Client: The target is a putative auto-transporter adhesin head GIN domain-containing protein from Vibrio, possibly just one domain of it. Which surface does my nanobody cover?
Target: MVARGESSGSVKGVNKELDALKYSCSNGKFEISTKAKVAIKDGYMFELANGSLTKLTLNGAQKVEITELAAKNFHLAVNGAGKSSLLGQVEHLSVSLNGAAQVDASALESQTGKVKVNGSGLVRLNVSSELNAKVNGSGRIEYIGEPKSLEAKVNGVGSISLMQ
Starting nanobody: QVQLQESGGGLVQAGGSLRLSCAVSGISEVISVMYWYRQAPGKQRELVAIITSGGTARYADSAKGRFTISRDNTKNTVYLQMDNLKPEDTAVYYCNALVNFEHYWGQGTQVTVSS

Predicted starting complex, target first:
């Protein structure tokens, strides 16, 4: 698993947790690779279990790319206006987007997806079995796949549709 | 401006092969993901294959074992080798590139497989 991003913030944690991180920062970009559970200040929060990233929280305007994501459950919380791209395979994806950010998980193969967009942001995802999607506001949820179970609710002028 | 141009489509007999290409121009950044989609008449557009910048490839069930996606990062080009073609593979094939968190689409190339 490799997570790459651009940030104006910093990466912090307790010394023991930082020793478990493999990370670099240069030219306004960072790359994080880790096999341990950590909490990082300044708008990032990562949780890992058994060498897998299981939770990421983004507060602010970060740009993050996560490649080769592999987990049973993965949760992304985005509060702000950043952009993120998730690539890999999970069984269960959960996304909570509050604000005007963009989340592109179209190359993240997921069996189930639970997605909530509050505001004007965009989530793209790739689901095969179940999708539970809710938009509050003018945001959008776009999906790839033919889930056998689809529950979609739009409160406002947003949309939930196939990715075109 | 980012532009995608597909080529390599055409008419082929069942059991035959085609190689599709998609060249991406107007970028200075690494392409995060390149995709092949297809759309048969009267059907929704469906994913065929994905390849990441690191070379990891994944396929829809309908393509596994018959199609191979590859990419040349130095030419910003993605390929789809299609073998053992069947009439149900008849569709317009579209490439898509994810660049700097945005998707870009090509205009498509027609593949027709005759029985």
């Amino acid at each position: 698993m490799v997570a790459r991003g651009e940030s104006s913030g910093s990466v912090k944690g307790v010394n023991k947790e930082l020793d478990a991180l493999k990370y670099s920062c240069s030219n306004g970009k960072f790359e994080i690779s880790t096999k341990a559970k950590v909490a990082i200040k300044d708008g990032y929060m990562f949780e890992l279990a058994n060498g897998s990233l299981t939770k990421l929280t983004l507060n602010g305007a970060q740009k993050v790319e996560i490649t080769e994501l592999a987990a049973k459950n993965f949760h992304l919380a985005v509060n702000g206006a950043g952009k993120s791209s998730l690539l890999g395979q999970v069984e269960h994806l959960s996304v909570s987007l509050n604000g005007a950010a963009q989340v592109d998980a179209s190359a993240l193969e997921s069996q189930t997806g639970k997605v909530k967009v509050n505001g004007s942001g965009l989530v793209r995802l790739n689901v095969s079995s179940e999708l539970n999607a809710k938009v509050n506001g003018s945001g959008r949820i776009e999906y790839i796949g033919e889930p056998k179970s689809l529950e979609a609710k739009v409160n406002g002028v947003g949309s939930i549709s196939l990715m075109q | 401006q980012v532009q995608l141009q597909e080529s390599g489509g055409g008419l082929v007999q069942a059991g035959g092969s085609l190689r599709l290409s998609c060249a991406v121009s107007g970028i200075s950044e690494v392409i995060s993901v390149m995709y092949w989609y297809r759309q048969a008449p009267g059907k929704q557009r469906e994913l065929v294959a994905i390849i990441t910048s690191g070379g990891t490839a994944r396929y829809a069930d309908s393509a596994k074992g018959r199609f191979t996606i590859s990419r040349d990062n130095t030419k910003n080009t993605v390929y789809l080798q299609m073998d053992n073609l069947k009439p149900e593979d008849t569709a317009v094939y579209y490439c898509n590139a994810l660049v700097n968190f945005e998707h870009y689409w090509g205009q498509g190339t027609q593949v027709t497989v005759s029985s």

Consultant: It covers a face of strands and adjoining loops, where charged and polar side chains mingle with hydrophobic ones. The structures are models, so every effect on binding is computed rather than measured. Numbering is sequential along each chain, not by an antibody scheme, and all replacements are in the binder.

Client: What does F101E do?

Consultant: F101, in CDR3, rests against target K63, V64, K83, S84 and S85. The mutant ranks far worse and has no reliable placement. Glutamate might seem suited to the lysines, but the ring probably uses their hydrocarbon stems, where a charge is costly to bury.

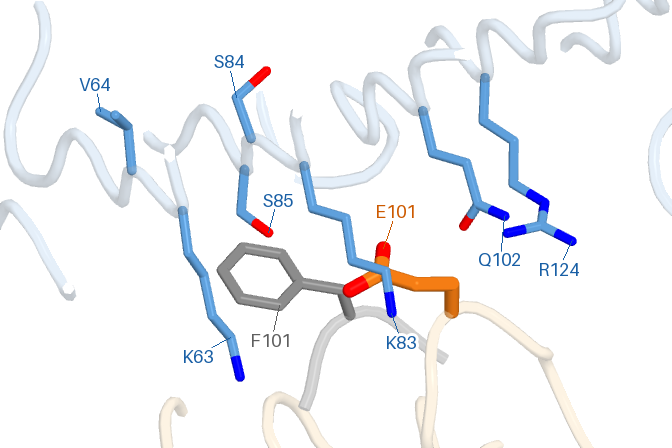
F101E near target K63, V64 and K83, with the old side chain gray, the new one orange and the target blue. These views use one predicted model apiece and draw its polar contacts as dashes; the text goes by what most predictions agree on, which may be fewer bonds.

Client: And H103Y?

Consultant: This CDR3 histidine hydrogen-bonds to target D104 and S106 and touches R124 and M163. Tyrosine is predicted to improve binding greatly, making this the working design. Y103 keeps the D104 bond and R124 contact while the binder shifts. Some contacts go, but binder Y35 gains target D104 and M163, and binder Y37 reaches Q164. The benefit may come from this reseating as much as from the larger ring.

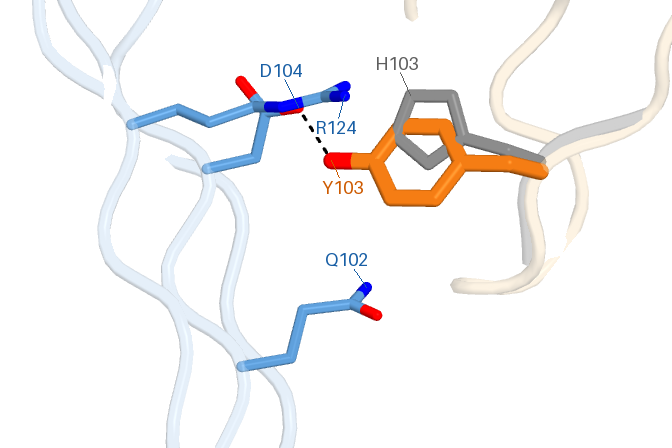
H103Y with target Q102, D104 and R124.

Client: How about S32R, I50L and F101D together?

Consultant: S32, in CDR1, hydrogen-bonds to target E65. I50, in CDR2, now lies against target S106 and I144, while F101 covers the K63 and K83 patch. This is expected to be a much weaker binder, with no dependable pose. Another acid at 101 is a plausible cause, though the other replacements could contribute.

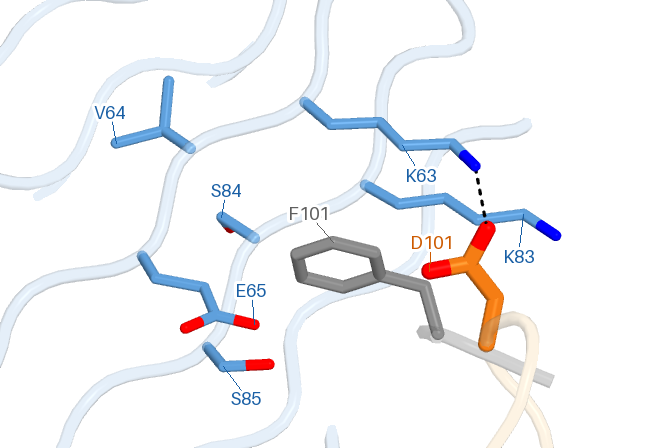
F101D with target K63, V64, E65 and K83.

Client: What about S32T?

Consultant: The serine's hydroxyl bonds to target E65. With threonine, the mutant ranks about the same and is not kept. The bond survives and a contact with target L87 appears, presumably through the added methyl, without evident benefit.

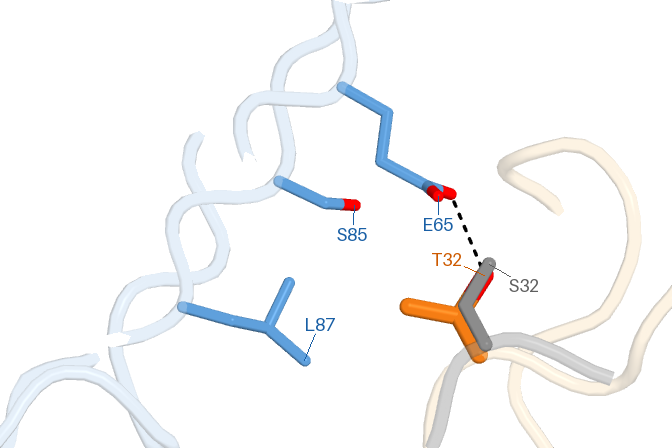
S32T with target E65, S85 and L87.

Client: Suppose we combine I50V, R58K and Y59Q in CDR2?

Consultant: I50 contacts target S106 and I144, R58 forms a salt bridge with E109, and Y59 grazes I144. The combination is predicted to impair binding. V50 only brushes I144, K58 trades the salt bridge for a hydrogen bond to N126 and contact with I144, and Q59 has no lasting partner. Looser packing may be responsible, but no replacement is isolated here.

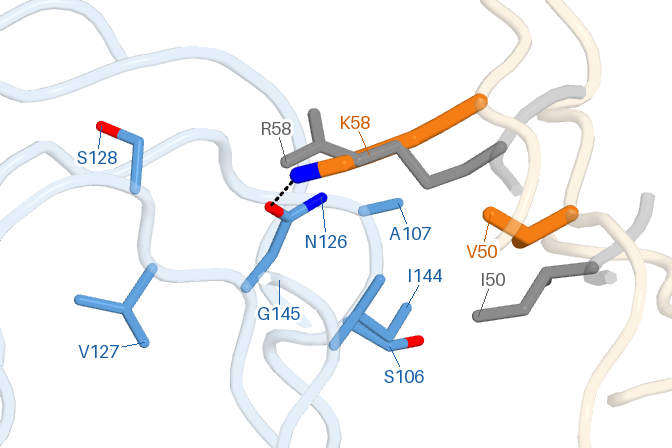
R58K and I50V with target S106, N126 and I144.

Client: What happens with T52S?

Consultant: T52, in CDR2, leans on target L87. The ranking is essentially unchanged, so threonine stays. Serine only skims L87 and A107, and binder R58 loses its salt bridge, but new contacts elsewhere, such as binder V33 with target A107, may compensate.

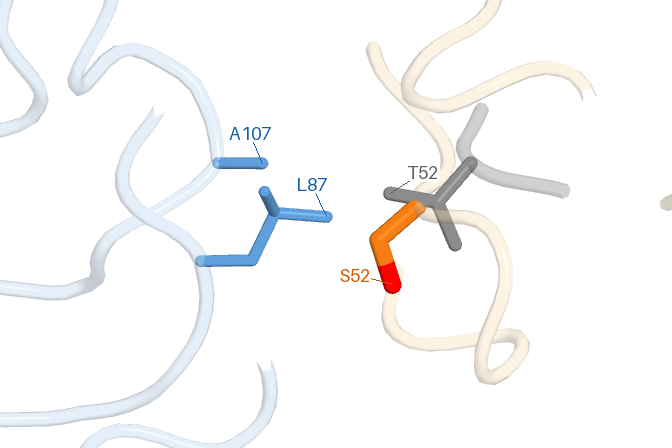
T52S with target L87 and A107.

Client: And S32T with G55L and R58N?

Consultant: S32 bonds to target E65 and R58 pairs with E109, while G55, in CDR2, has no regular partner. This mutant ranks better, and all three replacements enter the working design. T32 again adds L87, L55 makes no steady contact, and N58 hydrogen-bonds to both E109 and N126. An amide can donate and accept hydrogen bonds, which may suit that pair. Since S32T alone is neutral, N58 is a likely contributor, but an indirect effect of L55 remains possible.

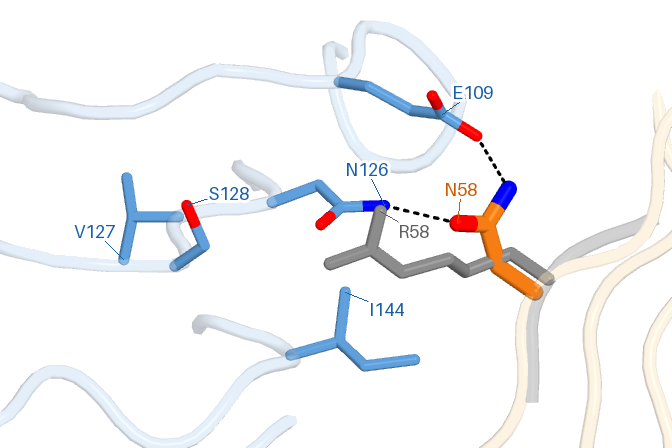
R58N with target E109, N126 and I144.

Client: How does V33D fare?

Consultant: V33, in CDR1, lightly touches target L87 and A107. Aspartate is predicted to impair binding severely, and the complex cannot be modelled with confidence. It would put a charge beside nonpolar groups and near the target's acidic D104, both probably unfavorable.

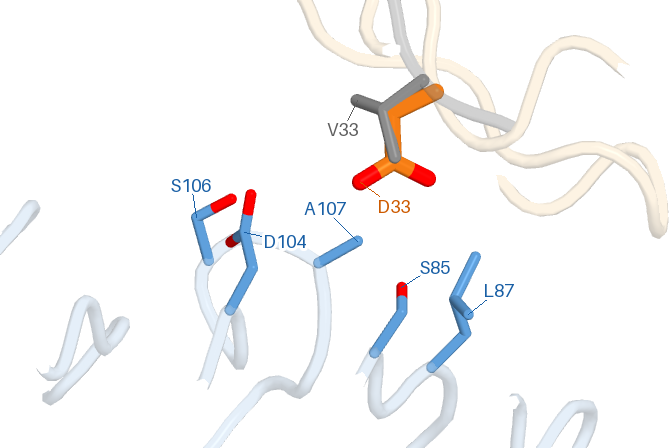
V33D with target L87, D104 and A107.

Client: What of T32S, F101I and Y103R?

Consultant: T32 contacts target E65 and L87, F101 spreads over the K63 and K83 patch, and Y103 hydrogen-bonds to D104 and R124. The mutant ranks far worse, with no trustworthy pose. Serine is tolerated at 32 in earlier designs, so suspicion falls on losing the two rings. R103 would also bring a positive charge close to target R124.

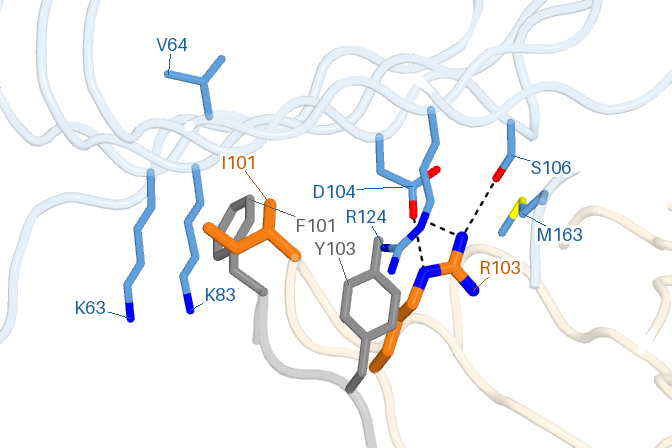
F101I and Y103R with target K63, K83, D104 and R124.

Client: Take Y35F, Y59H and L98V.

Consultant: Y35, just past CDR1, hydrogen-bonds to target D104 and S106 and touches M163. Y59 grazes target I144, and L98, in CDR3, sits against D104. A far weaker binder is expected, and its placement is uncertain. Phenylalanine lacks the bonding hydroxyl and valine is shorter than leucine, so both could undermine the fit around D104, though the blame cannot be divided.

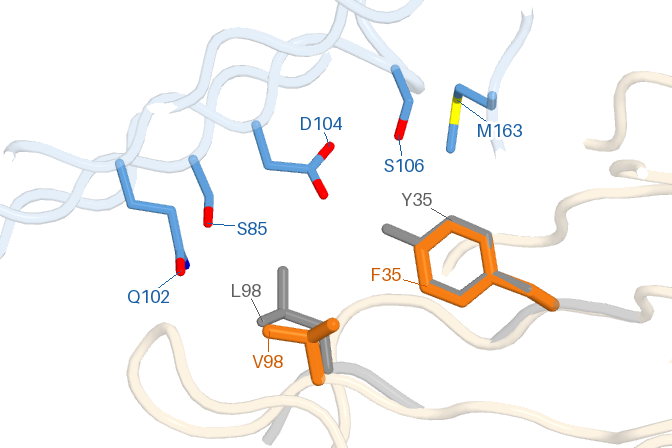
Y35F and L98V with target D104, S106 and M163.

Client: And Y35H, T56S and Y103G?

Consultant: Both tyrosines bond to target D104, while T56, in CDR2, just reaches E109. Together these are predicted to impair binding greatly, leaving no credible pose. Histidine has less reach than tyrosine and glycine has no side chain, so D104 may lose both partners.

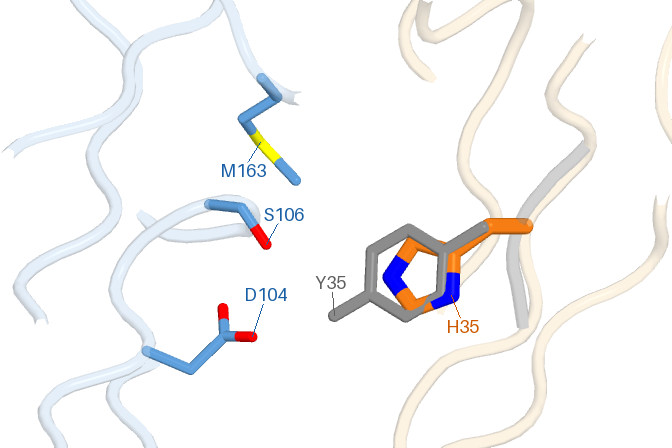
Y35H with target D104, S106 and M163.

Client: What does V33I give?

Consultant: The valine has only glancing contact with target L87 and A107. Isoleucine is expected to make a stronger binder and joins the working design. Its contacts stay light but extend to D104 and S106, while binder Y35 loses its bond to S106. A little more nonpolar bulk may fill a gap, though such faint contacts explain the gain only partly.

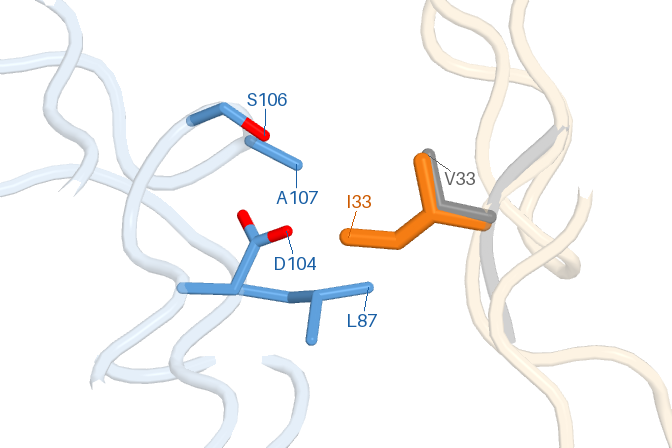
V33I with target L87, D104, S106 and A107.

Client: How about Y35A?

Consultant: Y35 still bonds to target D104 and lies against M163. The mutant ranks far worse. Alanine makes no sustained contact and the binder adopts a different pose, suggesting that this tyrosine helps set its orientation.

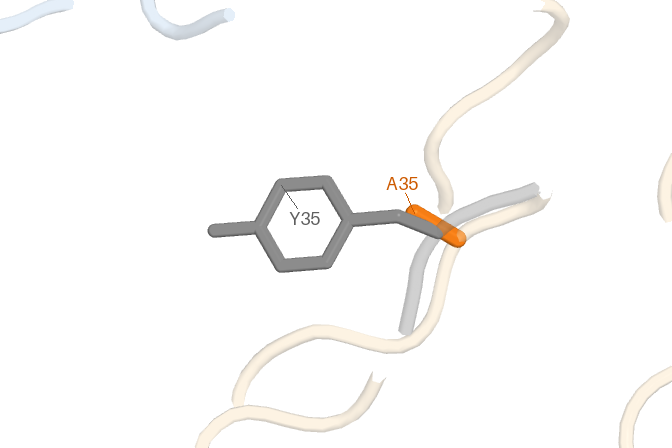
Y35A, with no target residue close enough to be drawn.

Client: And Y35G with I50P and Y59N?

Consultant: Y35 contacts target D104 and M163, I50 nestles against S106, I144 and M163, and Y59 skims I144. This too is expected to be a much weaker binder. In a different pose, G35 has no steady partner, P50 meets target L87 and A107, and the backbone of N59 bonds to Q89. Losing the tyrosine at 35 could be enough, and proline may also distort its strand.

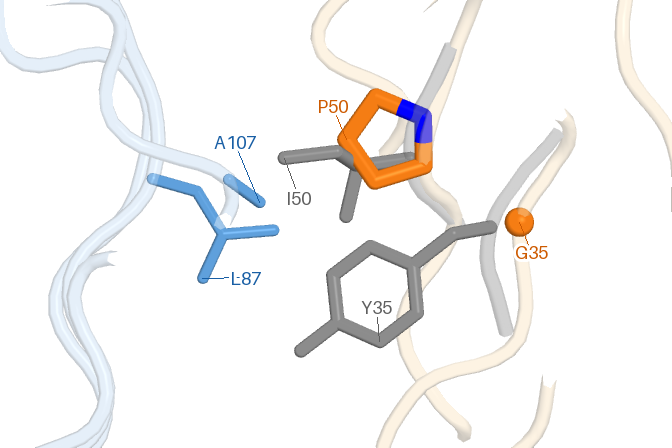
I50P and Y35G with target L87 and A107.

Client: What about T56R?

Consultant: T56 sits just within reach of target E109. No real change in binding is predicted, so the working design stands. Arginine does form a salt bridge with E109, but the cost of shedding water and fixing a flexible side chain may cancel it.

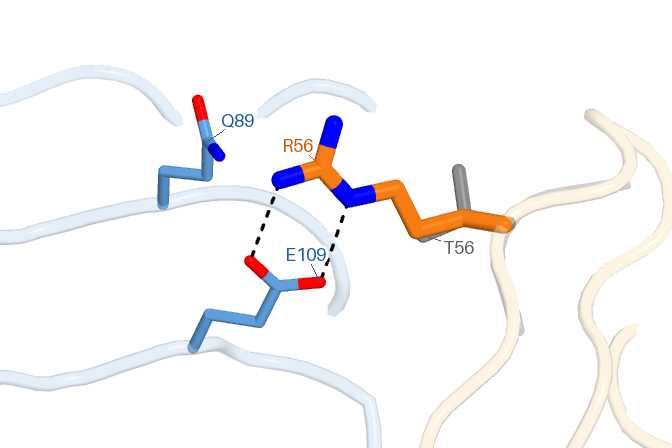
T56R with target Q89 and E109.

Client: Consider T32H, N100Y and Y103N.

Consultant: T32 bonds to target E65 and touches L87. N100, in CDR3, has no consistent contact, and Y103 engages target Q102, D104 and R124. The mutant ranks far worse and cannot be placed reliably. Asparagine probably cannot span what the tyrosine does, although new rings at 32 and 100 might also crowd the interface.

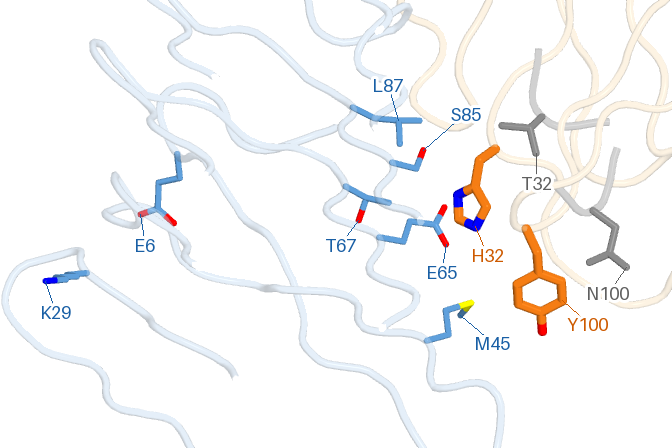
T32H and N100Y with target M45, E65 and L87.

Client: And I50V alone?

Consultant: I50 fits against target S106, I144 and M163. Shortening it is predicted to impair binding. Valine only brushes S106 and I144, and binder Y103 loses contact with target Q102. Binder Y35 regains its S106 bond, which apparently cannot offset the looser packing. This may also explain part of the loss in the earlier mutant containing I50V.

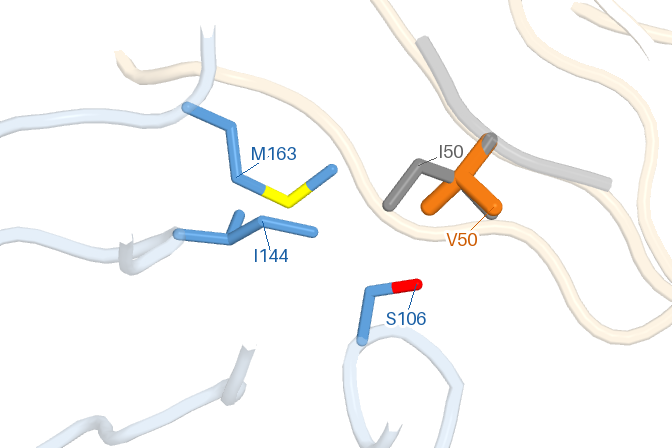
I50V with target S106, I144 and M163.

Client: Which design comes out best overall?

Consultant: The working design with S32T, V33I, G55L, R58N and H103Y. It ranks far better than the start, and its interface is predicted with confidence.
Final nanobody: QVQLQESGGGLVQAGGSLRLSCAVSGISEVITIMYWYRQAPGKQRELVAIITSGLTANYADSAKGRFTISRDNTKNTVYLQMDNLKPEDTAVYYCNALVNFEYYWGQGTQVTVSS

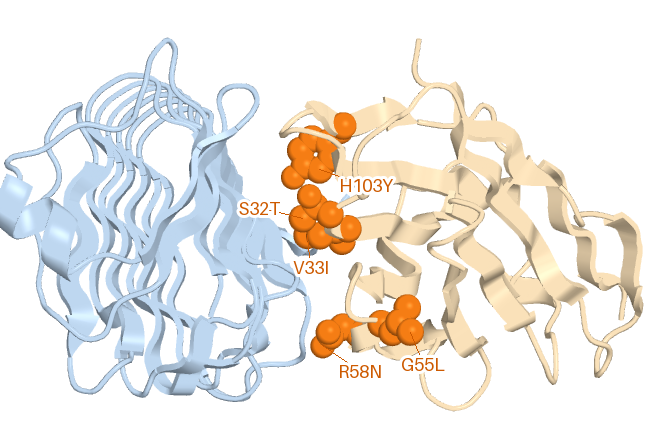
The final complex, with the target pale blue, the binder pale orange and side chains that differ from the start as orange spheres.

Client: So what does this target want from a binder?

Consultant: The predictions favor three aromatic anchors: tyrosines at binder positions 35 and 103 bonding to target D104, and phenylalanine at 101 over the K63, V64 and K83 patch. They prefer isoleucine to valine at 33, near target L87 and A107, and at 50, against I144 and M163. Serine or threonine serves at 32 and 52. Asparagine at 58 appears to suit target E109 and N126, though it is never assessed alone.

The models argue against acids at binder positions 33 and 101 and against trimming 35 or 50, and every mutant that gives up Y103 ranks far worse, always alongside other replacements. An added salt bridge to target E109 brings no predicted gain, whereas close packing and the tyrosine bonds to D104 appear to carry the interface.